# Fitting a minibinder to the helices of a Fido domain protein

How can a small protein cover a greasy surface that has charges all around it? That was the problem posed by a Fido domain-containing protein from Verrucomicrobiota. Its helices presented leucine, valine and alanine beside glutamate, lysine and arginine, so a binder had to bury nonpolar surface without stranding a charge.

The target sequence: MKKVWLSEIPWSVVVETNRLLCAPKGAFHGPTSDGFETTKQLWNKRYTSEMELNQAIQLCRECHRLAPFCNFNGNTFVAIIRTIIGNLDLSPDLSVALRSLAGHIVAGISTPEEEKQLLELIDRHIPTRHD

The starting binder, a helical design of 69 residues: SEDEREYRRTMREAKRVAEAARRSSGEERERLKRRLRRLLARIKELLRRSGEPPSDDDLELITFFMAVA

The two are predicted to dock like this:
Amino acid sequence: MKKVWLSEIPWSVVVETNRLLCAPKGAFHGPTSDGFETTKQLWNKRYTSEMELNQAIQLCRECHRLAPFCNFNGNTFVAIIRTIIGNLDLSPDLSVALRSLAGHIVAGISTPEEEKQLLELIDRHIPTRHD
Amino acid sequence: SEDEREYRRTMREAKRVAEAARRSSGEERERLKRRLRRLLARIKELLRRSGEPPSDDDLELITFFMAVA
């Protein structure tokens, strides 16, 4: 399984990414009472581990659902997963396709066909066991 | 605008520095990280002045810069 770059994205970078989305629009950058600590703990537990790419995508999807921030939760975790994929040294066409499909999944707007296509691309092109 | 041209130049330089930092080690990596942090601070200031959030593509790059720095 190819190691996912998640271990180089600490929770502090996730928080700062949300701030960059919020600040120019004057949107409130702040934690939710129910979601922030739960999501922070989930992220901190998982981000130092080697992950399969689909596991990283599903982590970001779950973090979006948990809504750690008052604004821009989807945009935040879409940016994170796209960054992870963009740094896997994939061919340009494969990287573009995976970033698009993963982004739709994390944003919660994917179709079943897109999810199937993502899994097929991963299975075909992302080798297991080798990092 | 002048700010937009500076933003584009700074983003391009940050990308070069971040990529170089990933390939380097030791004192050279630390020097490149310090430069990246300075470029990143400038990027954040130019975004604040613009009043516009970064595009999705730019946010991806900035997130990468922050992770490397």

All structures and binding outcomes here were computed, with no affinity measurements behind them. Each mutant was made from the running best and compared with it, and every replacement was in the binder.

## The third helix and its surroundings

We begin with L59N. In the binder's third helix, Leu59 nestled among the target's Thr17, Leu20, Leu21 and Ala79. The replacement brought a large predicted loss, and the mutant could not be placed reliably on the target. An amide probably paid to shed its water and found little to hydrogen-bond with in this mostly nonpolar patch.

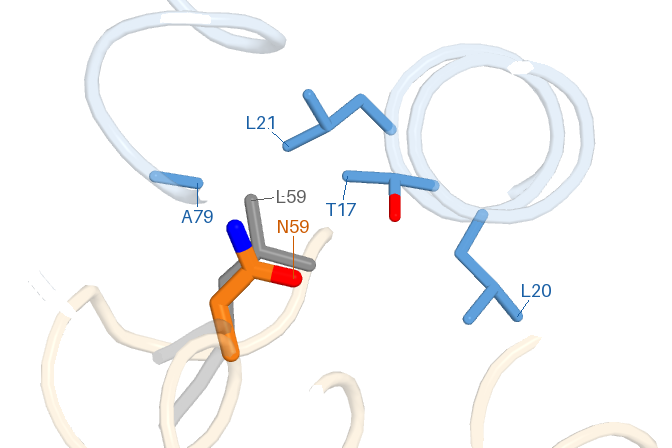
L59N beside the target's Thr17, Leu20, Leu21 and Ala79, with the old side chain in gray, the new one in orange and target residues in blue. Throughout, dashed lines are the polar contacts of just the one model drawn; the text follows the consensus of the predictions, so the two can differ.

M11L and E19K came together in the first helix, where neither old residue touched the target consistently. The mutant came out ahead in the prediction and became the running best. The new residues also stayed clear, although the binder's Arg22 gained a salt bridge to the target's Glu8. Any effect was presumably indirect, and neither replacement could be credited alone.

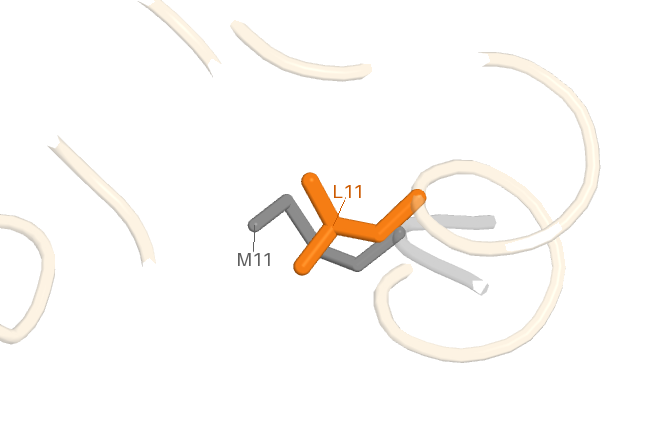
M11L, with no target residue close enough to draw.

Next were G51M and A67N. Gly51, in a loop, grazed the target's Pro24, while Ala67, in the third helix, brushed its Glu8, Ile9 and Val13. The pair was predicted to impair binding severely, leaving no dependable arrangement of the complex. The loop may have needed glycine's flexibility, or asparagine may have been too large and polar for alanine's place.

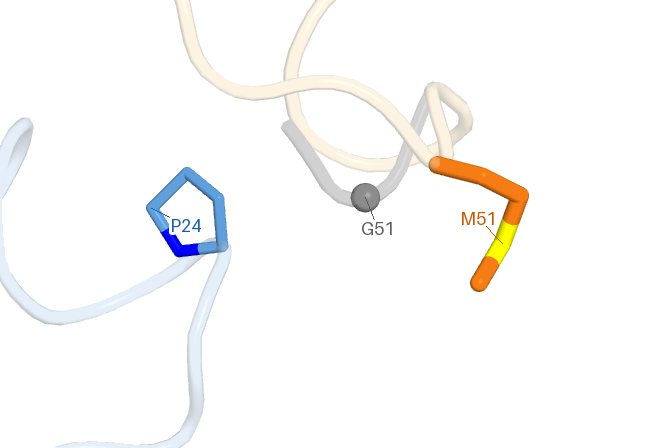
G51M laid onto the earlier design's pose, near the target's Pro24.

## Around the target's Leu20 and Pro24

K44F changed a second-helix lysine that lay against the target's Glu16 and Leu20, forming a salt bridge with Glu16 but sitting near the like charge of Arg19. The result was a predicted loss. Phe44 touched only Leu20, which also picked up the binder's Leu47, Pro54 and Ile62 but lost Met66. That reshuffling apparently did not repay the missing salt bridge in this setting.

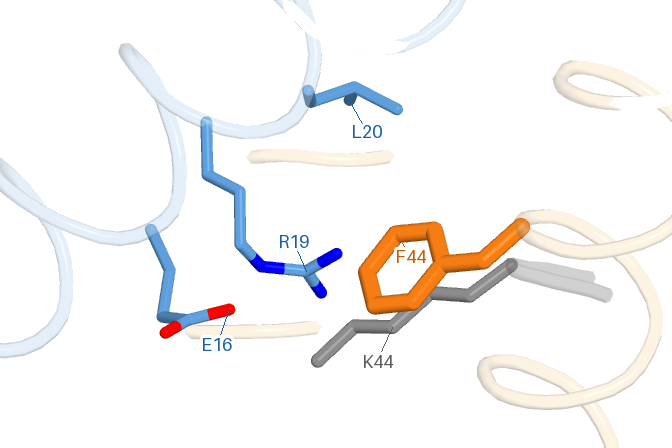
K44F with the target's Glu16, Arg19 and Leu20.

A turn along the helix, L47V shortened a leucine that only skimmed the target's Leu20. It gave a predicted gain and was carried forward. Val47 settled against both Leu20 and Pro24. The binder's Arg48 now reached the target's Ala23, and the target's Lys25 gained a backbone hydrogen bond from Gly51 and a salt bridge from Glu52. The smaller side chain probably let helix and loop draw closer, though some contacts elsewhere lapsed, including the Arg22 salt bridge.

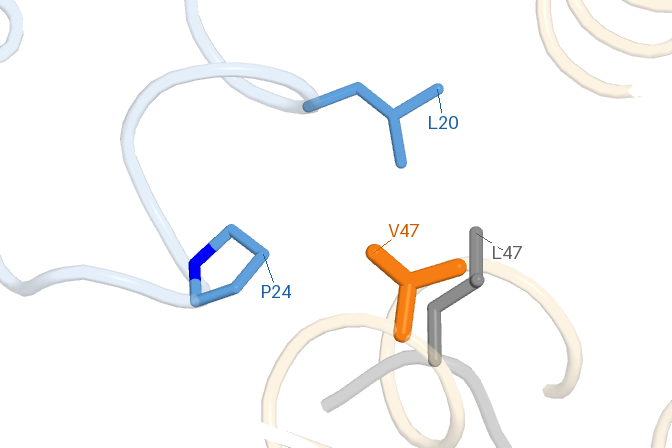
L47V with the target's Leu20 and Pro24.

In the third helix, L59F and T63S replaced a leucine resting on the target's Leu21 and Ala79 and a threonine resting on its Thr83. This mutant fell far behind in the prediction, and its position on the target was uncertain. The ring may have crowded the leucine's niche, or serine may have left a gap; the pair could not distinguish these.

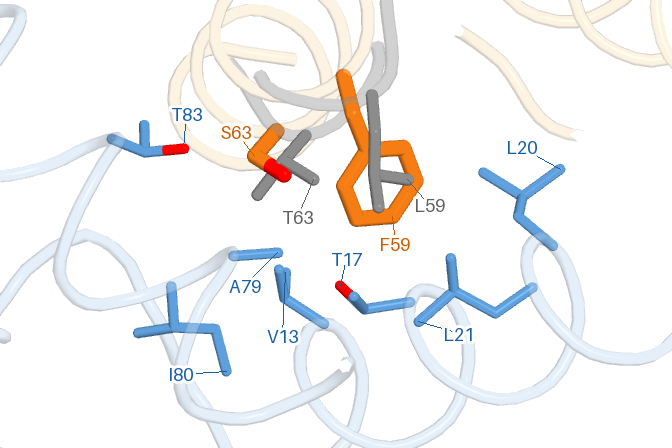
L59F and T63S among the target's Val13, Thr17, Leu20, Leu21, Ala79, Ile80 and Thr83.

V47M lengthened the valine that sat against the target's Leu20 and Pro24. It was predicted to impair binding. Met47 kept only Leu20, and the binder's links to Ala23 and Lys25 disappeared, although some earlier contacts returned. Like leucine, methionine seemed too long to let the loop approach.

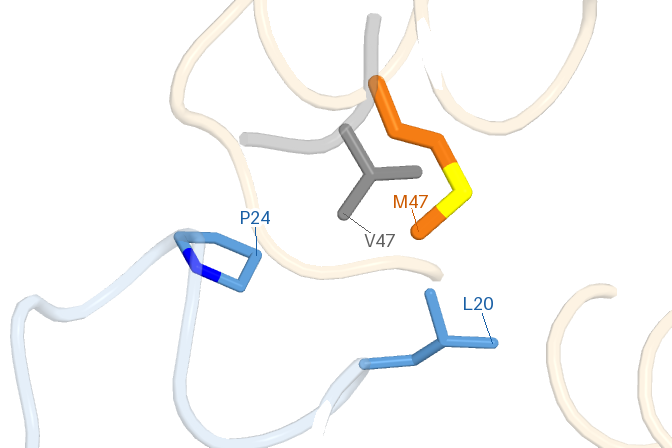
V47M with the target's Leu20 and Pro24.

## Spanning the target's two helices

K44F returned, now with Val47 present and paired with T63I. Lys44 had held its salt bridge to the target's Glu16, and Thr63 had touched Thr83. The prediction showed a gain, and both replacements entered the running best. Phe44 lay across Glu16, Arg19 and Leu20, while Ile63 reached Thr17, Ala79, Ile80 and Thr83, linking two target helices. A few peripheral contacts, including those to Asn87, were lost. Isoleucine plausibly filled the groove better, and Val47 may have repositioned the ring, but neither replacement was tested alone in this background.

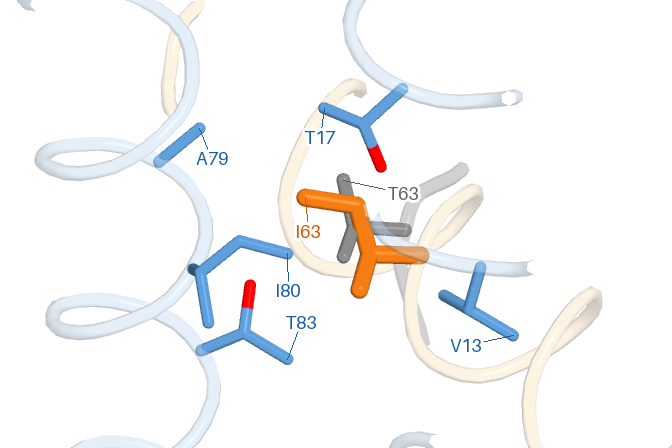
T63I among the target's Val13, Thr17, Ala79, Ile80 and Thr83.

V47I and E52G altered the valine on the target's Leu20 and Pro24 and the glutamate paired with its Lys25. A large predicted loss followed. Ile47 merely brushed Leu20, Gly52 grazed Pro24, and the binder's Phe44 slipped off Glu16 and Arg19. Extra bulk at 47, the missing salt bridge or a floppier loop could each have contributed.

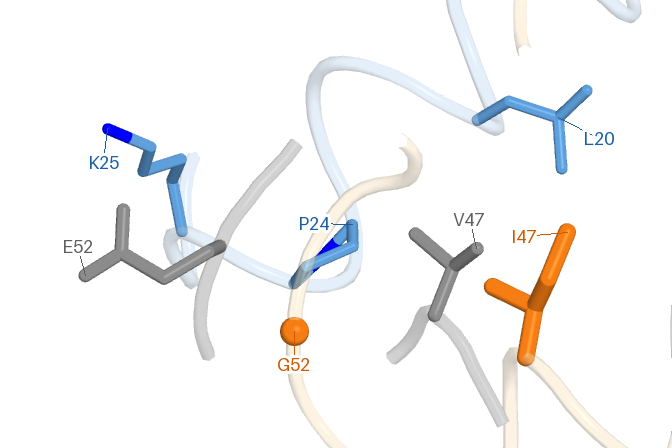
V47I and E52G with the target's Leu20, Pro24 and Lys25.

F44Y and F64L exchanged the ring covering the target's Glu16, Arg19 and Leu20 and a third-helix ring touching its Trp5. Predicted binding was essentially unchanged, so the running best stood. Tyr44 shifted to Arg19, Leu20 and Ala23, while Leu64 left Trp5 for Thr83. Both positions seemed able to trade one contact for another while keeping substantial nonpolar surface.

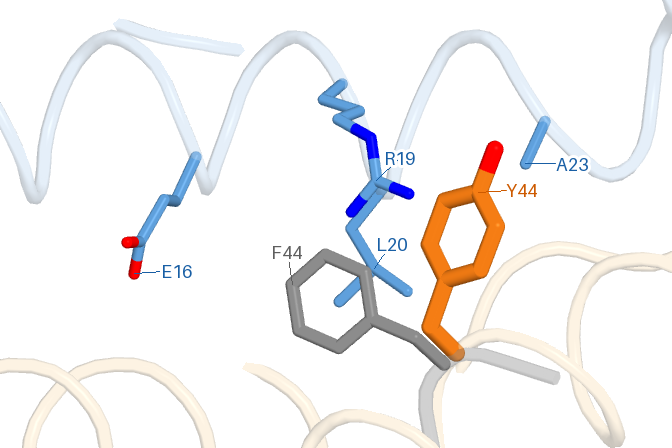
F44Y with the target's Glu16, Arg19, Leu20 and Ala23.

## The end of the third helix

M66I put a branched side chain where methionine touched the target's Val13, Glu16 and Thr17. The mutant came out level in the prediction and was not kept. Ile66 held on to Val13 and Glu16, suggesting that nonpolar cover there mattered more than reaching Thr17.

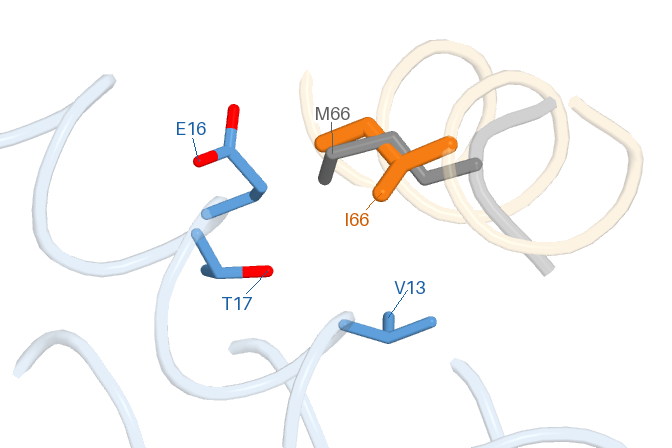
M66I with the target's Val13, Glu16 and Thr17.

F64D replaced the ring against the target's Trp5 with a carboxylate. Binding was predicted to suffer greatly, and no trustworthy complex emerged. Since leucine had been tolerated in the earlier pair, losing the ring alone was an unlikely explanation. A short, charged side chain probably suited this surface poorly and may also have weakened the helix.

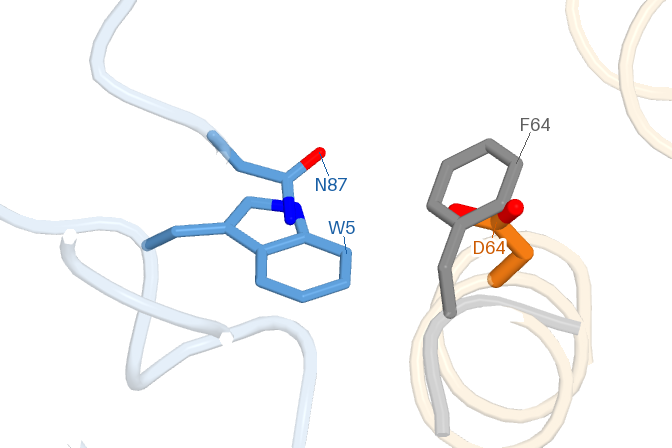
F64D laid onto the earlier design's pose, near the target's Trp5 and Asn87.

## Along the target's Val13 to Lys25

F44K and V47L restored the starting residues in place of the ring on the target's Glu16, Arg19 and Leu20 and the valine on its Leu20 and Pro24. The mutant came out behind in the prediction. Lys44 regained its salt bridge to Glu16, along with its awkward proximity to Arg19. Leu47 made no lasting contact, and the binder's Glu52 lost Lys25. This fitted the idea that a longer residue at 47 disturbed the loop, although the lysine could have shared responsibility.

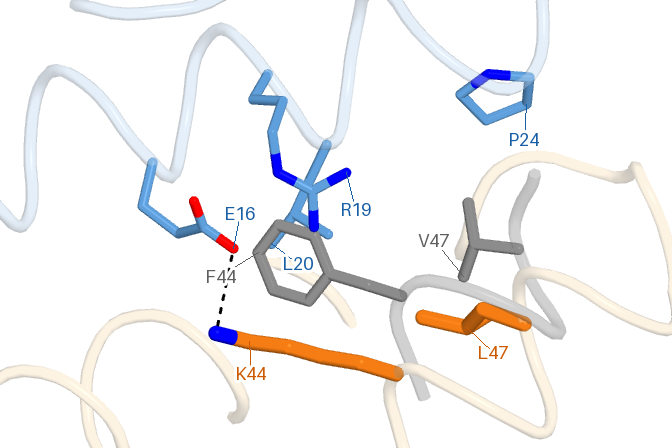
F44K and V47L with the target's Glu16, Arg19, Leu20 and Pro24.

I62F and M66H changed third-helix neighbors: isoleucine on the target's Leu20, and methionine on its Val13, Glu16 and Thr17. The predicted loss was large. The binder shifted, with Phe62 against Glu16 and Leu20, His66 making no stable contact, and Val47 pulled off Leu20. The bulky ring may have displaced the binder, or the more polar histidine may have failed to anchor it.

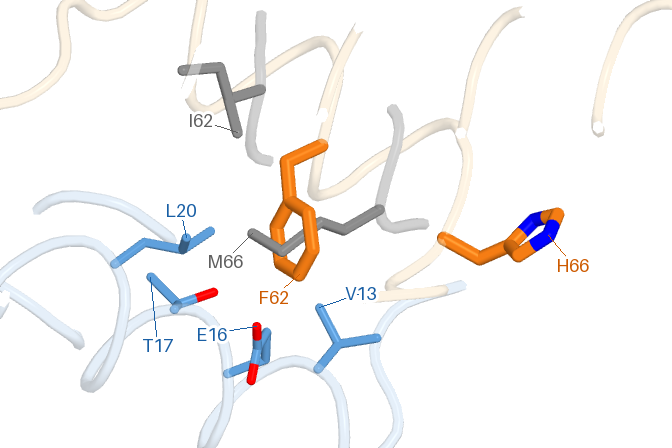
I62F and M66H with the target's Val13, Glu16, Thr17 and Leu20.

E60F and M66K removed a third-helix glutamate that formed salt bridges with the target's Arg82 and Arg99, along with the methionine on its Val13, Glu16 and Thr17. They were predicted to impair binding heavily, and the mutant's placement was unreliable. Leaving the arginines without that partner and bringing a charge toward Val13 were both plausible costs.

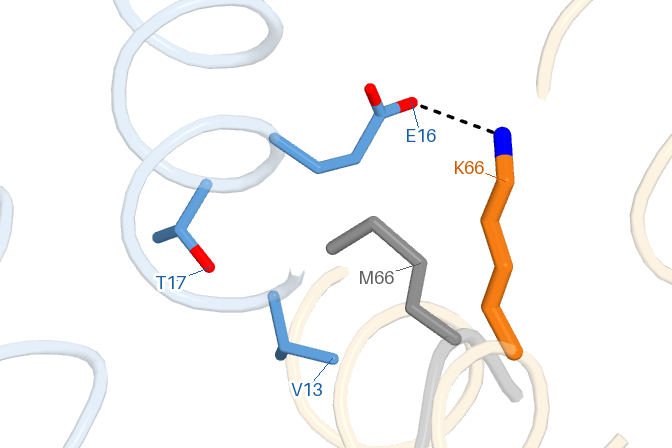
M66K with the target's Val13, Glu16 and Thr17.

F44I and P54V replaced the ring across the target's Glu16, Arg19 and Leu20 and a loop proline against Leu20. The mutant finished well behind in the prediction. Ile44 reached only Leu20, Val54 lost steady contact, and the salt bridge from the binder's Glu52 to Lys25 broke. Isoleucine may have lacked the ring's breadth, or the loop may have depended on proline's rigidity.

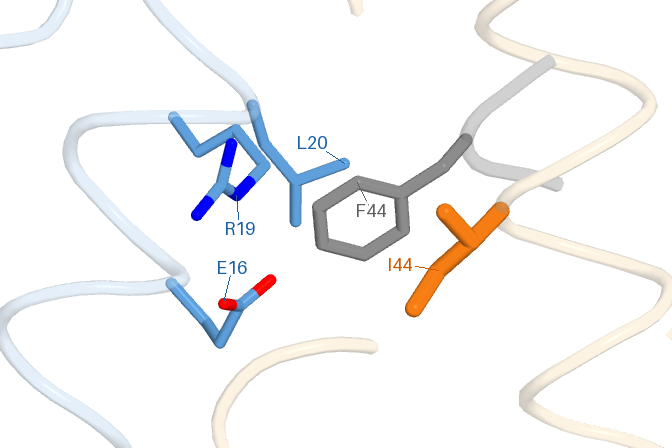
F44I with the target's Glu16, Arg19 and Leu20.

## The whole interface

The best design overall carried M11L, E19K, K44F, L47V and T63I. It came out far ahead of the start in the prediction, with a confidently modelled interface.

Its sequence: SEDEREYRRTLREAKRVAKAARRSSGEERERLKRRLRRLLARIFELVRRSGEPPSDDDLELIIFFMAVA

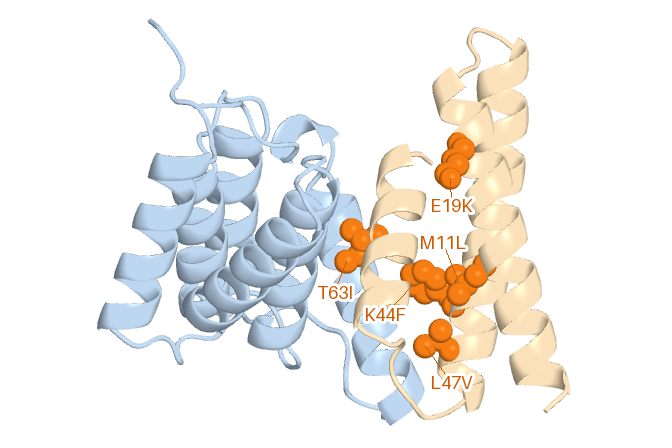
The final complex, with the target in pale blue, the binder in pale orange and side chains that differ from the start as orange spheres.

For this target, the predictions favored a nonpolar center: binder Leu59 against the target's Leu21 and Ala79, Ile62 against Leu20, and Ile63 between Thr17 and Thr83. They favored compact valine at 47, beside Leu20 and Pro24, and accommodated an aromatic ring at 44 once Val47 and Ile63 were present. Methionine or isoleucine suited 66, and phenylalanine or, in one paired mutant, leucine suited 64.

At the rim, the favored design matched charges, with binder Glu52 facing the target's Lys25, Asp56 facing Arg82, and Glu60 facing Arg82 and Arg99. The clearest things to avoid were asparagine at 59, aspartate at 64 and longer side chains at 47. With less certainty, because these replacements came in pairs, the predictions also argued against rings at 59 or 62, polar residues at 66 or 67, removing Glu60, and disturbing the loop's Gly51, Glu52 and Pro54.